The site on RatA, a ribosome association toxin from Steroidobacteraceae, poses a mixed chemical problem. Aromatic side chains project from its strands and loops, with basic residues nearby and backbone groups available for hydrogen bonding. A binder has to cover oily surface without leaving polar groups stranded. Here the candidate is a helical minibinder of 69 residues. All structures and binding outcomes below are computed predictions, not measurements.

Target sequence: MSAPAAGAFTIERSEARYVDKRFRYELIVTLDAPIERVDEVLRDYADYPSLNHRILESKILERPAPDTVTLETTVEVCFGWFCRNVTRVERVQESKYALLAVADPERSDVKFSETRSELSTGHHGATRVKYVTNVVPGFWVPALGGRRMLLRTLENETRDLFMNVEEKARDPAATPP

Starting binder sequence: NPHINMSEEQLKEAAAFFLDFKREMREAENGDGEEAKIIIKGFAEPLGYMSEDDIKQMFAFAAEMEAQQ

In silico complex, binder last:
Amino acid sequence: MSAPAAGAFTIERSEARYVDKRFRYELIVTLDAPIERVDEVLRDYADYPSLNHRILESKILERPAPDTVTLETTVEVCFGWFCRNVTRVERVQESKYALLAVADPERSDVKFSETRSELSTGHHGATRVKYVTNVVPGFWVPALGGRRMLLRTLENETRDLFMNVEEKARDPAATPP
Amino acid sequence: NPHINMSEEQLKEAAAFFLDFKREMREAENGDGEEAKIIIKGFAEPLGYMSEDDIKQMFAFAAEMEAQQ
Repeated sequence: MSAPAAGAFTIERSEARYVDKRFRYELIVTLDAPIERVDEVLRDYADYPSLNHRILESKILERPAPDTVTLETTVEVCFGWFCRNVTRVERVQESKYALLAVADPERSDVKFSETRSELSTGHHGATRVKYVTNVVPGFWVPALGGRRMLLRTLENETRDLFMNVEEKARDPAATPP
Repeated sequence: NPHINMSEEQLKEAAAFFLDFKREMREAENGDGEEAKIIIKGFAEPLGYMSEDDIKQMFAFAAEMEAQQ
């Protein structure tokens, strides 16, 4: 693998596994963008569809507290030739350079979903992101081929998301209003 | 009805899903029926995206794959 180009993110860890009946993905990546800008992009919840073409809709339902958002997202999840929409209603707990999103199973197409992102400062003004998600789908995933496809999709689409986060965080004109 | 022309590779993927469906339904029949409902819905949705010819071919591939086990 060649050295990353200017503006390309650097992957330290990318690990997708099916363990304990959960789909788990861990990504540790360095983005060539300032931490404040990365944080702003990740908190621009309504603009998430611009970060990945599989995110069809993302909207804030309410802010029950200053550091808490109820977020509804709809994502297209594809298994080769077949795609389905997966809606999650999540409570997002905001803290300094960190987000914890937990799905409400009664309002979501998942039985369980917990996603954490944590930002830290890297060298030369870069941002290190640790992203961990654990999901139990509320829909059937065929054991032999479907698990592998879903893990690959989770990895590919999450990497694409953070590549676009980097791009947006580096672009002064793309700053959210 | 929306459908696409499926490649041979996609049809074999669909056939593998059908074989998983059969196996998992046999296992789910011993439960309270909730898992079976999820499996049935999960298999039925993809079929709505397939033409009749693709469905026939999927079953043909599934029979081939099963015979090789």

Every substitution is made in the binder. Each trial is compared with the incumbent, the best design up to that point.

## Trial 1: Q10L and D20Y

What happens to binding in the variant carrying Q10L and D20Y?

Prediction: It likely drops sharply, and the incumbent stays.

Both positions lie in the binder's first helix. Q10 rests against target W81, while D20 touches target P142 and L144 and hydrogen-bonds to the L144 backbone. The variant has no reliable modelled pose. Tyrosine may be too bulky so near the target loop, but its effect cannot be separated from that of the leucine.

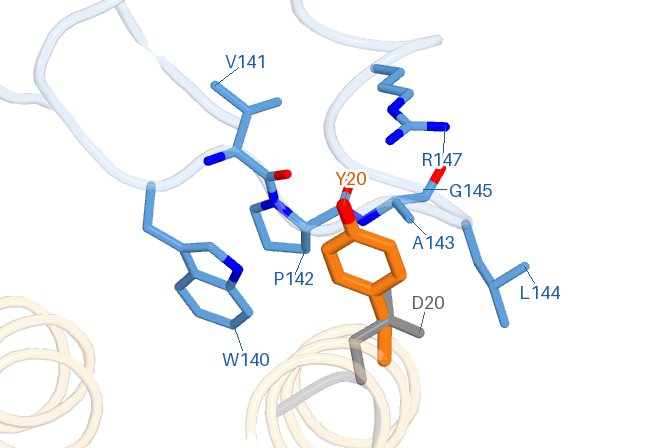
D20Y overlaid on the incumbent's pose near target P142, A143 and L144, with the old side chain gray, the new one orange and target residues blue. Throughout, dashed lines are the polar contacts of just the one model drawn; the text follows the consensus of the predictions, so the two can differ.

## Trial 2: M6G

Would M6G strengthen the binder's grip on the target?

Prediction: No, it is expected to weaken the grip, and the incumbent stays.

M6, in the loop before the first helix, leans on target W81. With glycine, the model cannot place the binder with confidence. Removing the side chain probably uncovers part of the tryptophan ring and may also loosen the loop.

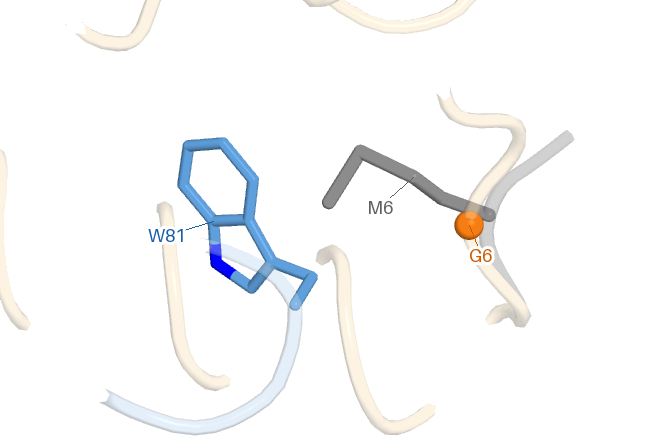
M6G overlaid on the incumbent's pose beside target W81.

## Trial 3: I39T

Does I39T weaken or strengthen binding?

Prediction: It weakens the modelled binding, so it is not kept.

I39, in the second helix, lies against target W140, as do binder F21, I38 and F43. The variant's placement is uncertain. Threonine keeps isoleucine's branching but is smaller and carries a hydroxyl, which plausibly makes it a poorer fit in this oily cluster.

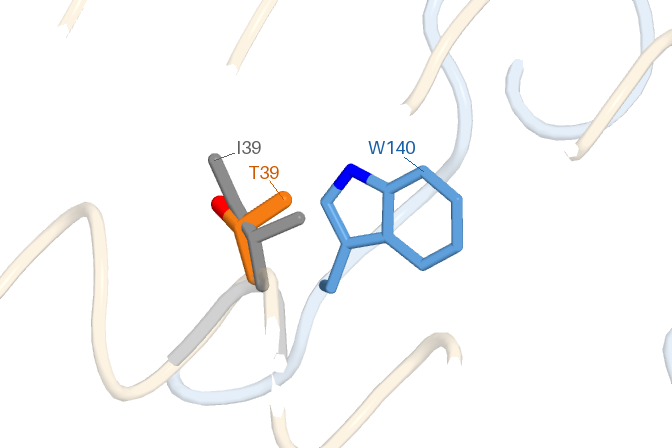
I39T beside target W140.

## Trial 4: I4M

Suppose only variants that improve binding are worth keeping. Does I4M qualify?

Prediction: It doesn't; computed binding is essentially flat, and I4 stays.

I4, in the binder's opening loop, only grazes target W81, and methionine makes no lasting contact with the target. So marginal a contact seems to contribute little.

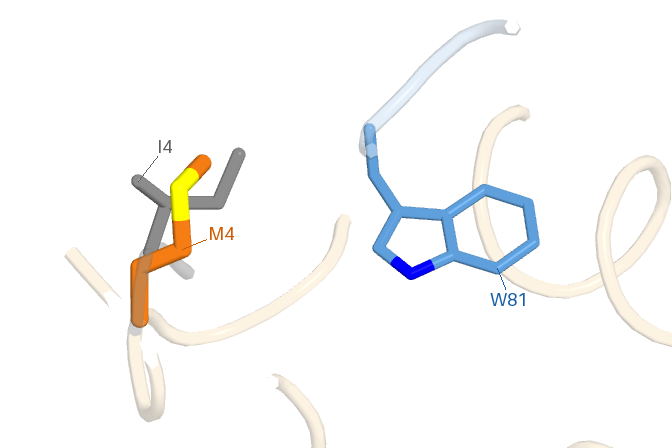
I4M near target W81.

## Trial 5: F17W

Consider F17W. Does it raise, lower or preserve binding?

Prediction: It roughly preserves predicted binding, and the incumbent keeps its place.

From the first helix, F17 touches target P142 and M149. Tryptophan keeps P142, gives up M149 and reaches F79, W81 and W140. The position apparently has room for a larger aromatic ring, but touching more residues brings no net benefit.

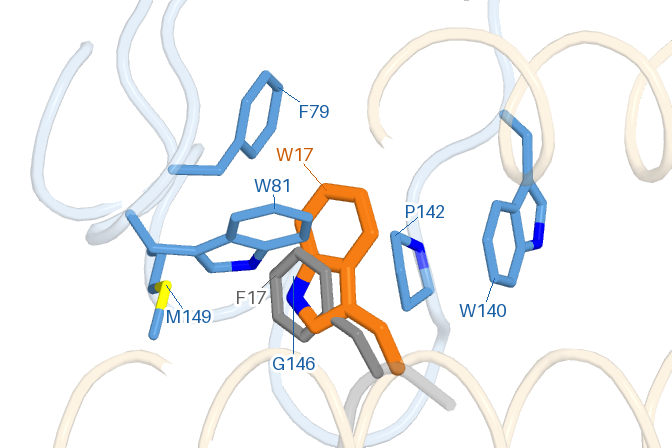
F17W among target F79, W81, W140, P142 and M149.

## Trial 6: F17R

Is binding lost with F17R?

Prediction: Yes, it is predicted to decline steeply, and F17 stays.

The ring that meets target P142 and M149 gives way to a flexible, charged chain, and no dependable pose emerges. Burying a charge among nonpolar residues is costly. That cost, with the loss of the aromatic ring, probably explains why arginine fares so differently from tryptophan.

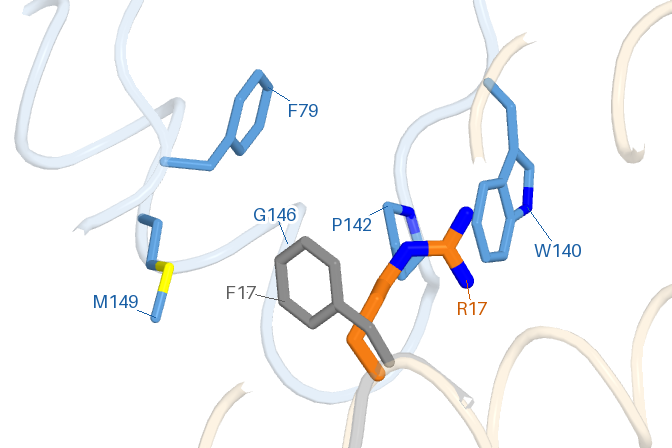
F17R overlaid on the incumbent's pose near target F79, P142 and M149.

## Trial 7: D20S

What happens to binding in the D20S variant?

Prediction: It likely goes up, and this variant becomes the incumbent.

Like aspartate, serine touches target P142 and L144 and hydrogen-bonds to the L144 backbone. It also bonds to the backbone of A143. A small, neutral hydroxyl can donate or accept a hydrogen bond and is easier to bury than a carboxylate, which may suit this close approach to the loop. A tight space would also fit the result with tyrosine in trial 1, though that trial changes Q10 too.

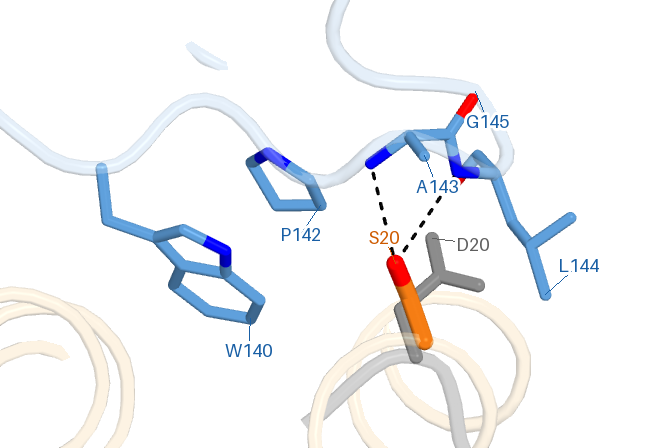
D20S beside target P142, A143 and L144.

## Trial 8: E13Q and D54A

Would E13Q together with D54A strengthen the grip?

Prediction: Yes, the pair strengthens modelled binding, and both join D20S in the new incumbent.

Position 13, in the first helix, touches target M149 as either glutamate or glutamine. Position 54, in the third helix, stays clear of the target before and after. These contacts do not explain the gain. Each substitution removes a negative charge, which might matter, but neither can be credited alone.

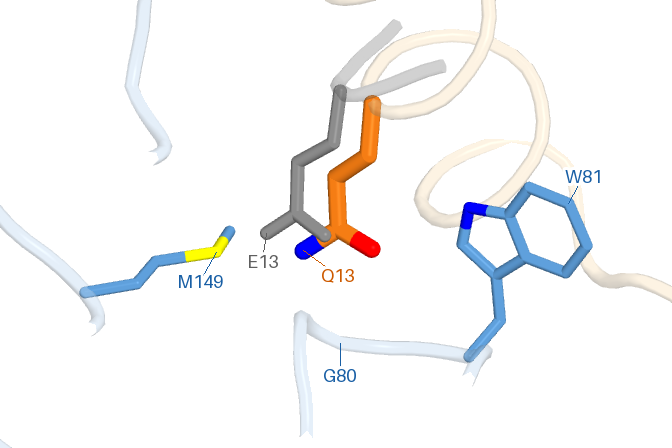
E13Q near target G80, W81 and M149.

## Trial 9: I39F

Does I39F weaken or strengthen binding?

Prediction: It greatly weakens computed binding and is discarded.

Isoleucine's contact with target W140 is at stake again, and with phenylalanine the model finds no convincing arrangement. The ring is hydrophobic but may crowd W140 or its binder neighbours. Since the smaller, polar threonine also loses ground, the position seems to need a particular size and shape as well as an oily surface.

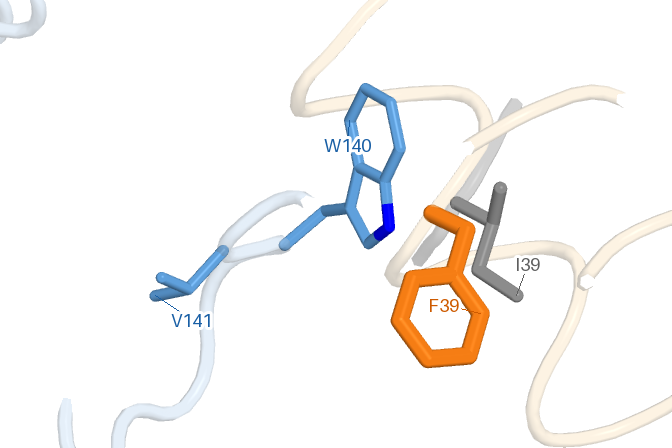
I39F overlaid on the incumbent's pose beside target W140 and V141.

## Trial 10: N30S

If only gains in binding earn a place, does N30S qualify?

Prediction: It doesn't; expected binding is about level, and N30 stays.

Position 30 sits in the loop between the first two helices, and neither side chain holds a contact with the target. Exchanging small polar residues away from the interface presumably changes little.

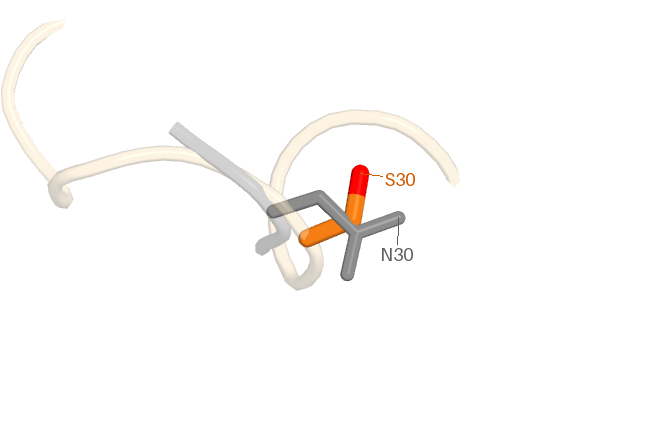
N30S, with no target residue close enough to be drawn.

## Trial 11: G42Y

Consider G42Y. Does it raise, lower or preserve binding?

Prediction: It lowers predicted binding by a wide margin, and the incumbent stands.

G42, in the second helix, just brushes target W140. The tyrosine variant cannot be positioned reliably. A faint contact need not mean spare room: glycine's lack of a side chain may be what lets the helix lie so close to the target.

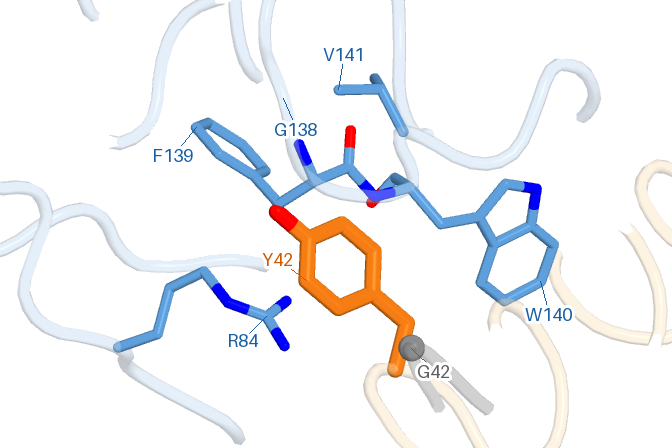
G42Y overlaid on the incumbent's pose near target R84, G138, F139 and W140.

## Trial 12: R23V and E24P

Is binding lost with R23V and E24P together?

Prediction: Yes, modelled binding falls heavily, and neither is kept.

Late in the first helix, R23 lies along target L144, while E24 rests on W140 and hydrogen-bonds to it and to the A143 backbone. The variant yields no trustworthy pose. Proline cannot make those bonds and tends to disrupt helices, and valine lacks arginine's reach. Either could contribute.

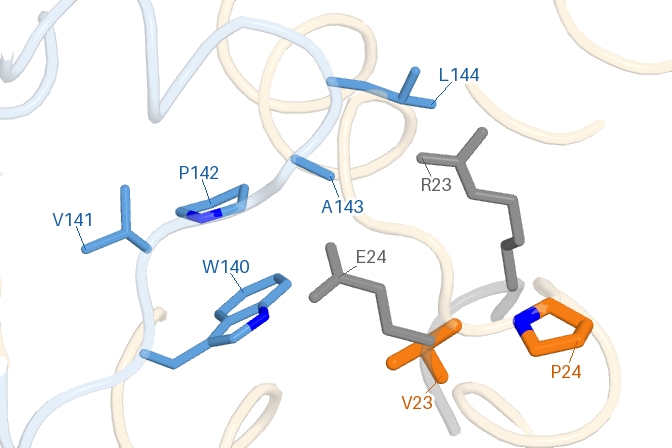
R23V and E24P overlaid on the incumbent's pose near target W140, A143 and L144.

## Trial 13: F17L

What happens to binding in the F17L variant?

Prediction: It likely goes far down, so F17 remains.

In the current incumbent, F17 touches target F79, P142, G146 and M149. Leucine keeps only P142 of these and picks up W140. Binder E24 gains contact with P142, but Q13 loses target M149, and binder A14 and M50 both lose W81. The smaller side chain seems to let the interface shift. Taken with the tryptophan and arginine results, this suggests a need for a broad aromatic ring.

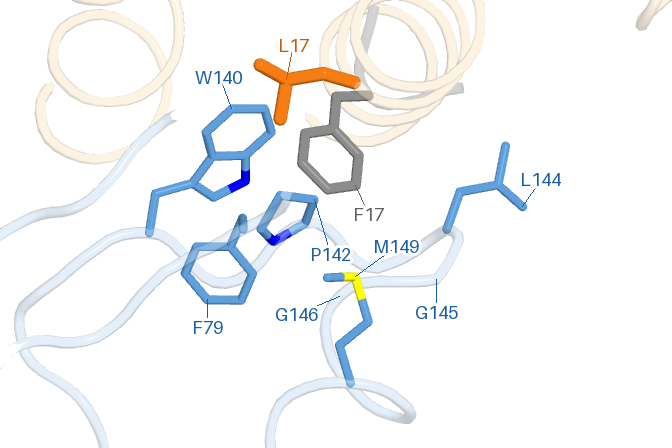
F17L among target F79, W140, P142, G146 and M149.

## Trial 14: F43N and Y49F

Would F43N with Y49F strengthen the grip?

Prediction: No, the computed grip is much weaker, and the incumbent is unchanged.

In the second helix, F43 meets target W140 and Y49 meets target F82. The variant's pose is unresolved. Replacing a ring with a small polar amide looks more disruptive than removing a hydroxyl, but the trial does not separate the two.

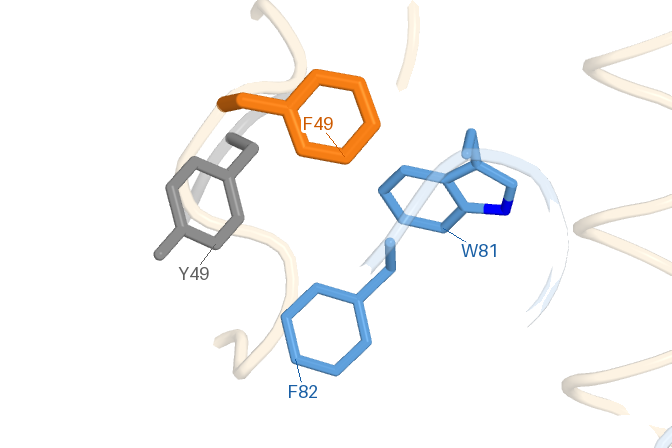
Y49F overlaid on the incumbent's pose beside target W81 and F82.

## Trial 15: P46M

Does P46M weaken or strengthen binding?

Prediction: It greatly strengthens predicted binding, and the variant becomes the incumbent.

Proline and methionine both touch target W81 and F82 from the second helix. Elsewhere, binder Q13 gains a hydrogen bond to W81, Y49 gains contact with W81, and I38 reaches target G138. Binder F17 loses G146, and E24 no longer rests on W140, though it still hydrogen-bonds to it. Methionine restores the backbone NH that proline lacks and offers a pliable nonpolar chain, so it may both steady the helix and fit the rings more closely.

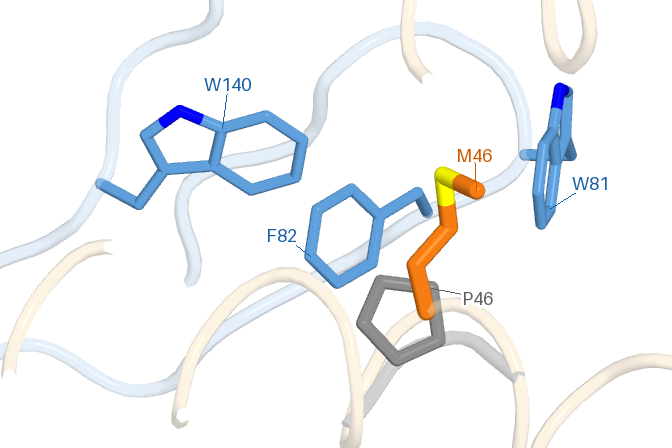
P46M near target W81, F82 and W140.

## What the target wants

The best design overall carries E13Q, D20S, P46M and D54A. Its modelled interface is confident, and it is predicted to bind far better than the starting design.

Final binder sequence: NPHINMSEEQLKQAAAFFLSFKREMREAENGDGEEAKIIIKGFAEMLGYMSEDAIKQMFAFAAEMEAQQ

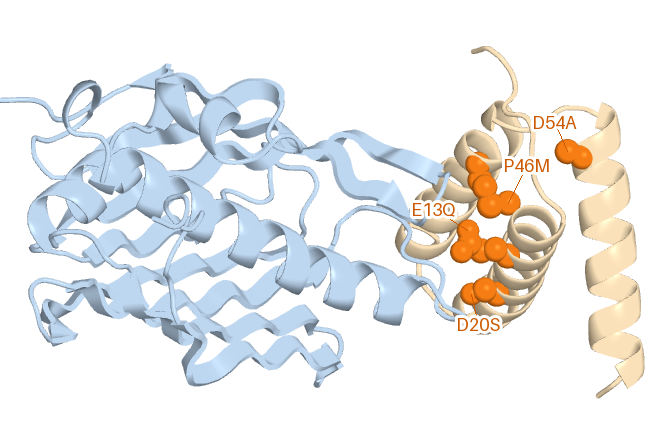
The whole final complex, with the target pale blue, the binder pale orange and side chains that differ from the start as orange spheres.

The predictions favor close, largely nonpolar cover for two target tryptophans. W81 is surrounded by binder I4, M6, Q10, Q13, A14, M46, Y49 and M50, with M46 and Y49 also covering target F82. Methionine is preferred to proline at 46 and to glycine at 6. W140 is held by binder F21, I38, I39 and F43, with isoleucine the best fit tried at 39 and glycine preferred to tyrosine at nearby 42. Binder position 17, against target F79 and P142, appears to need an aromatic ring, either phenylalanine or tryptophan.

For the target's A143 and L144 backbone, the predictions favor a small, neutral hydrogen-bonding side chain at binder position 20. Binder E24 bonds to A143 and W140, and binder E35 and E45 form salt bridges with target K111 and R84, although none of these glutamates is tested alone. Q13 and A54 are supported only as a pair.

The predictions argue against a charged or smaller aliphatic residue at 17, a polar or bulkier one at 39, a large ring at 42 and removal of the side chain at 6. They also disfavor the pairs Q10L with D20Y, R23V with E24P, and F43N with Y49F.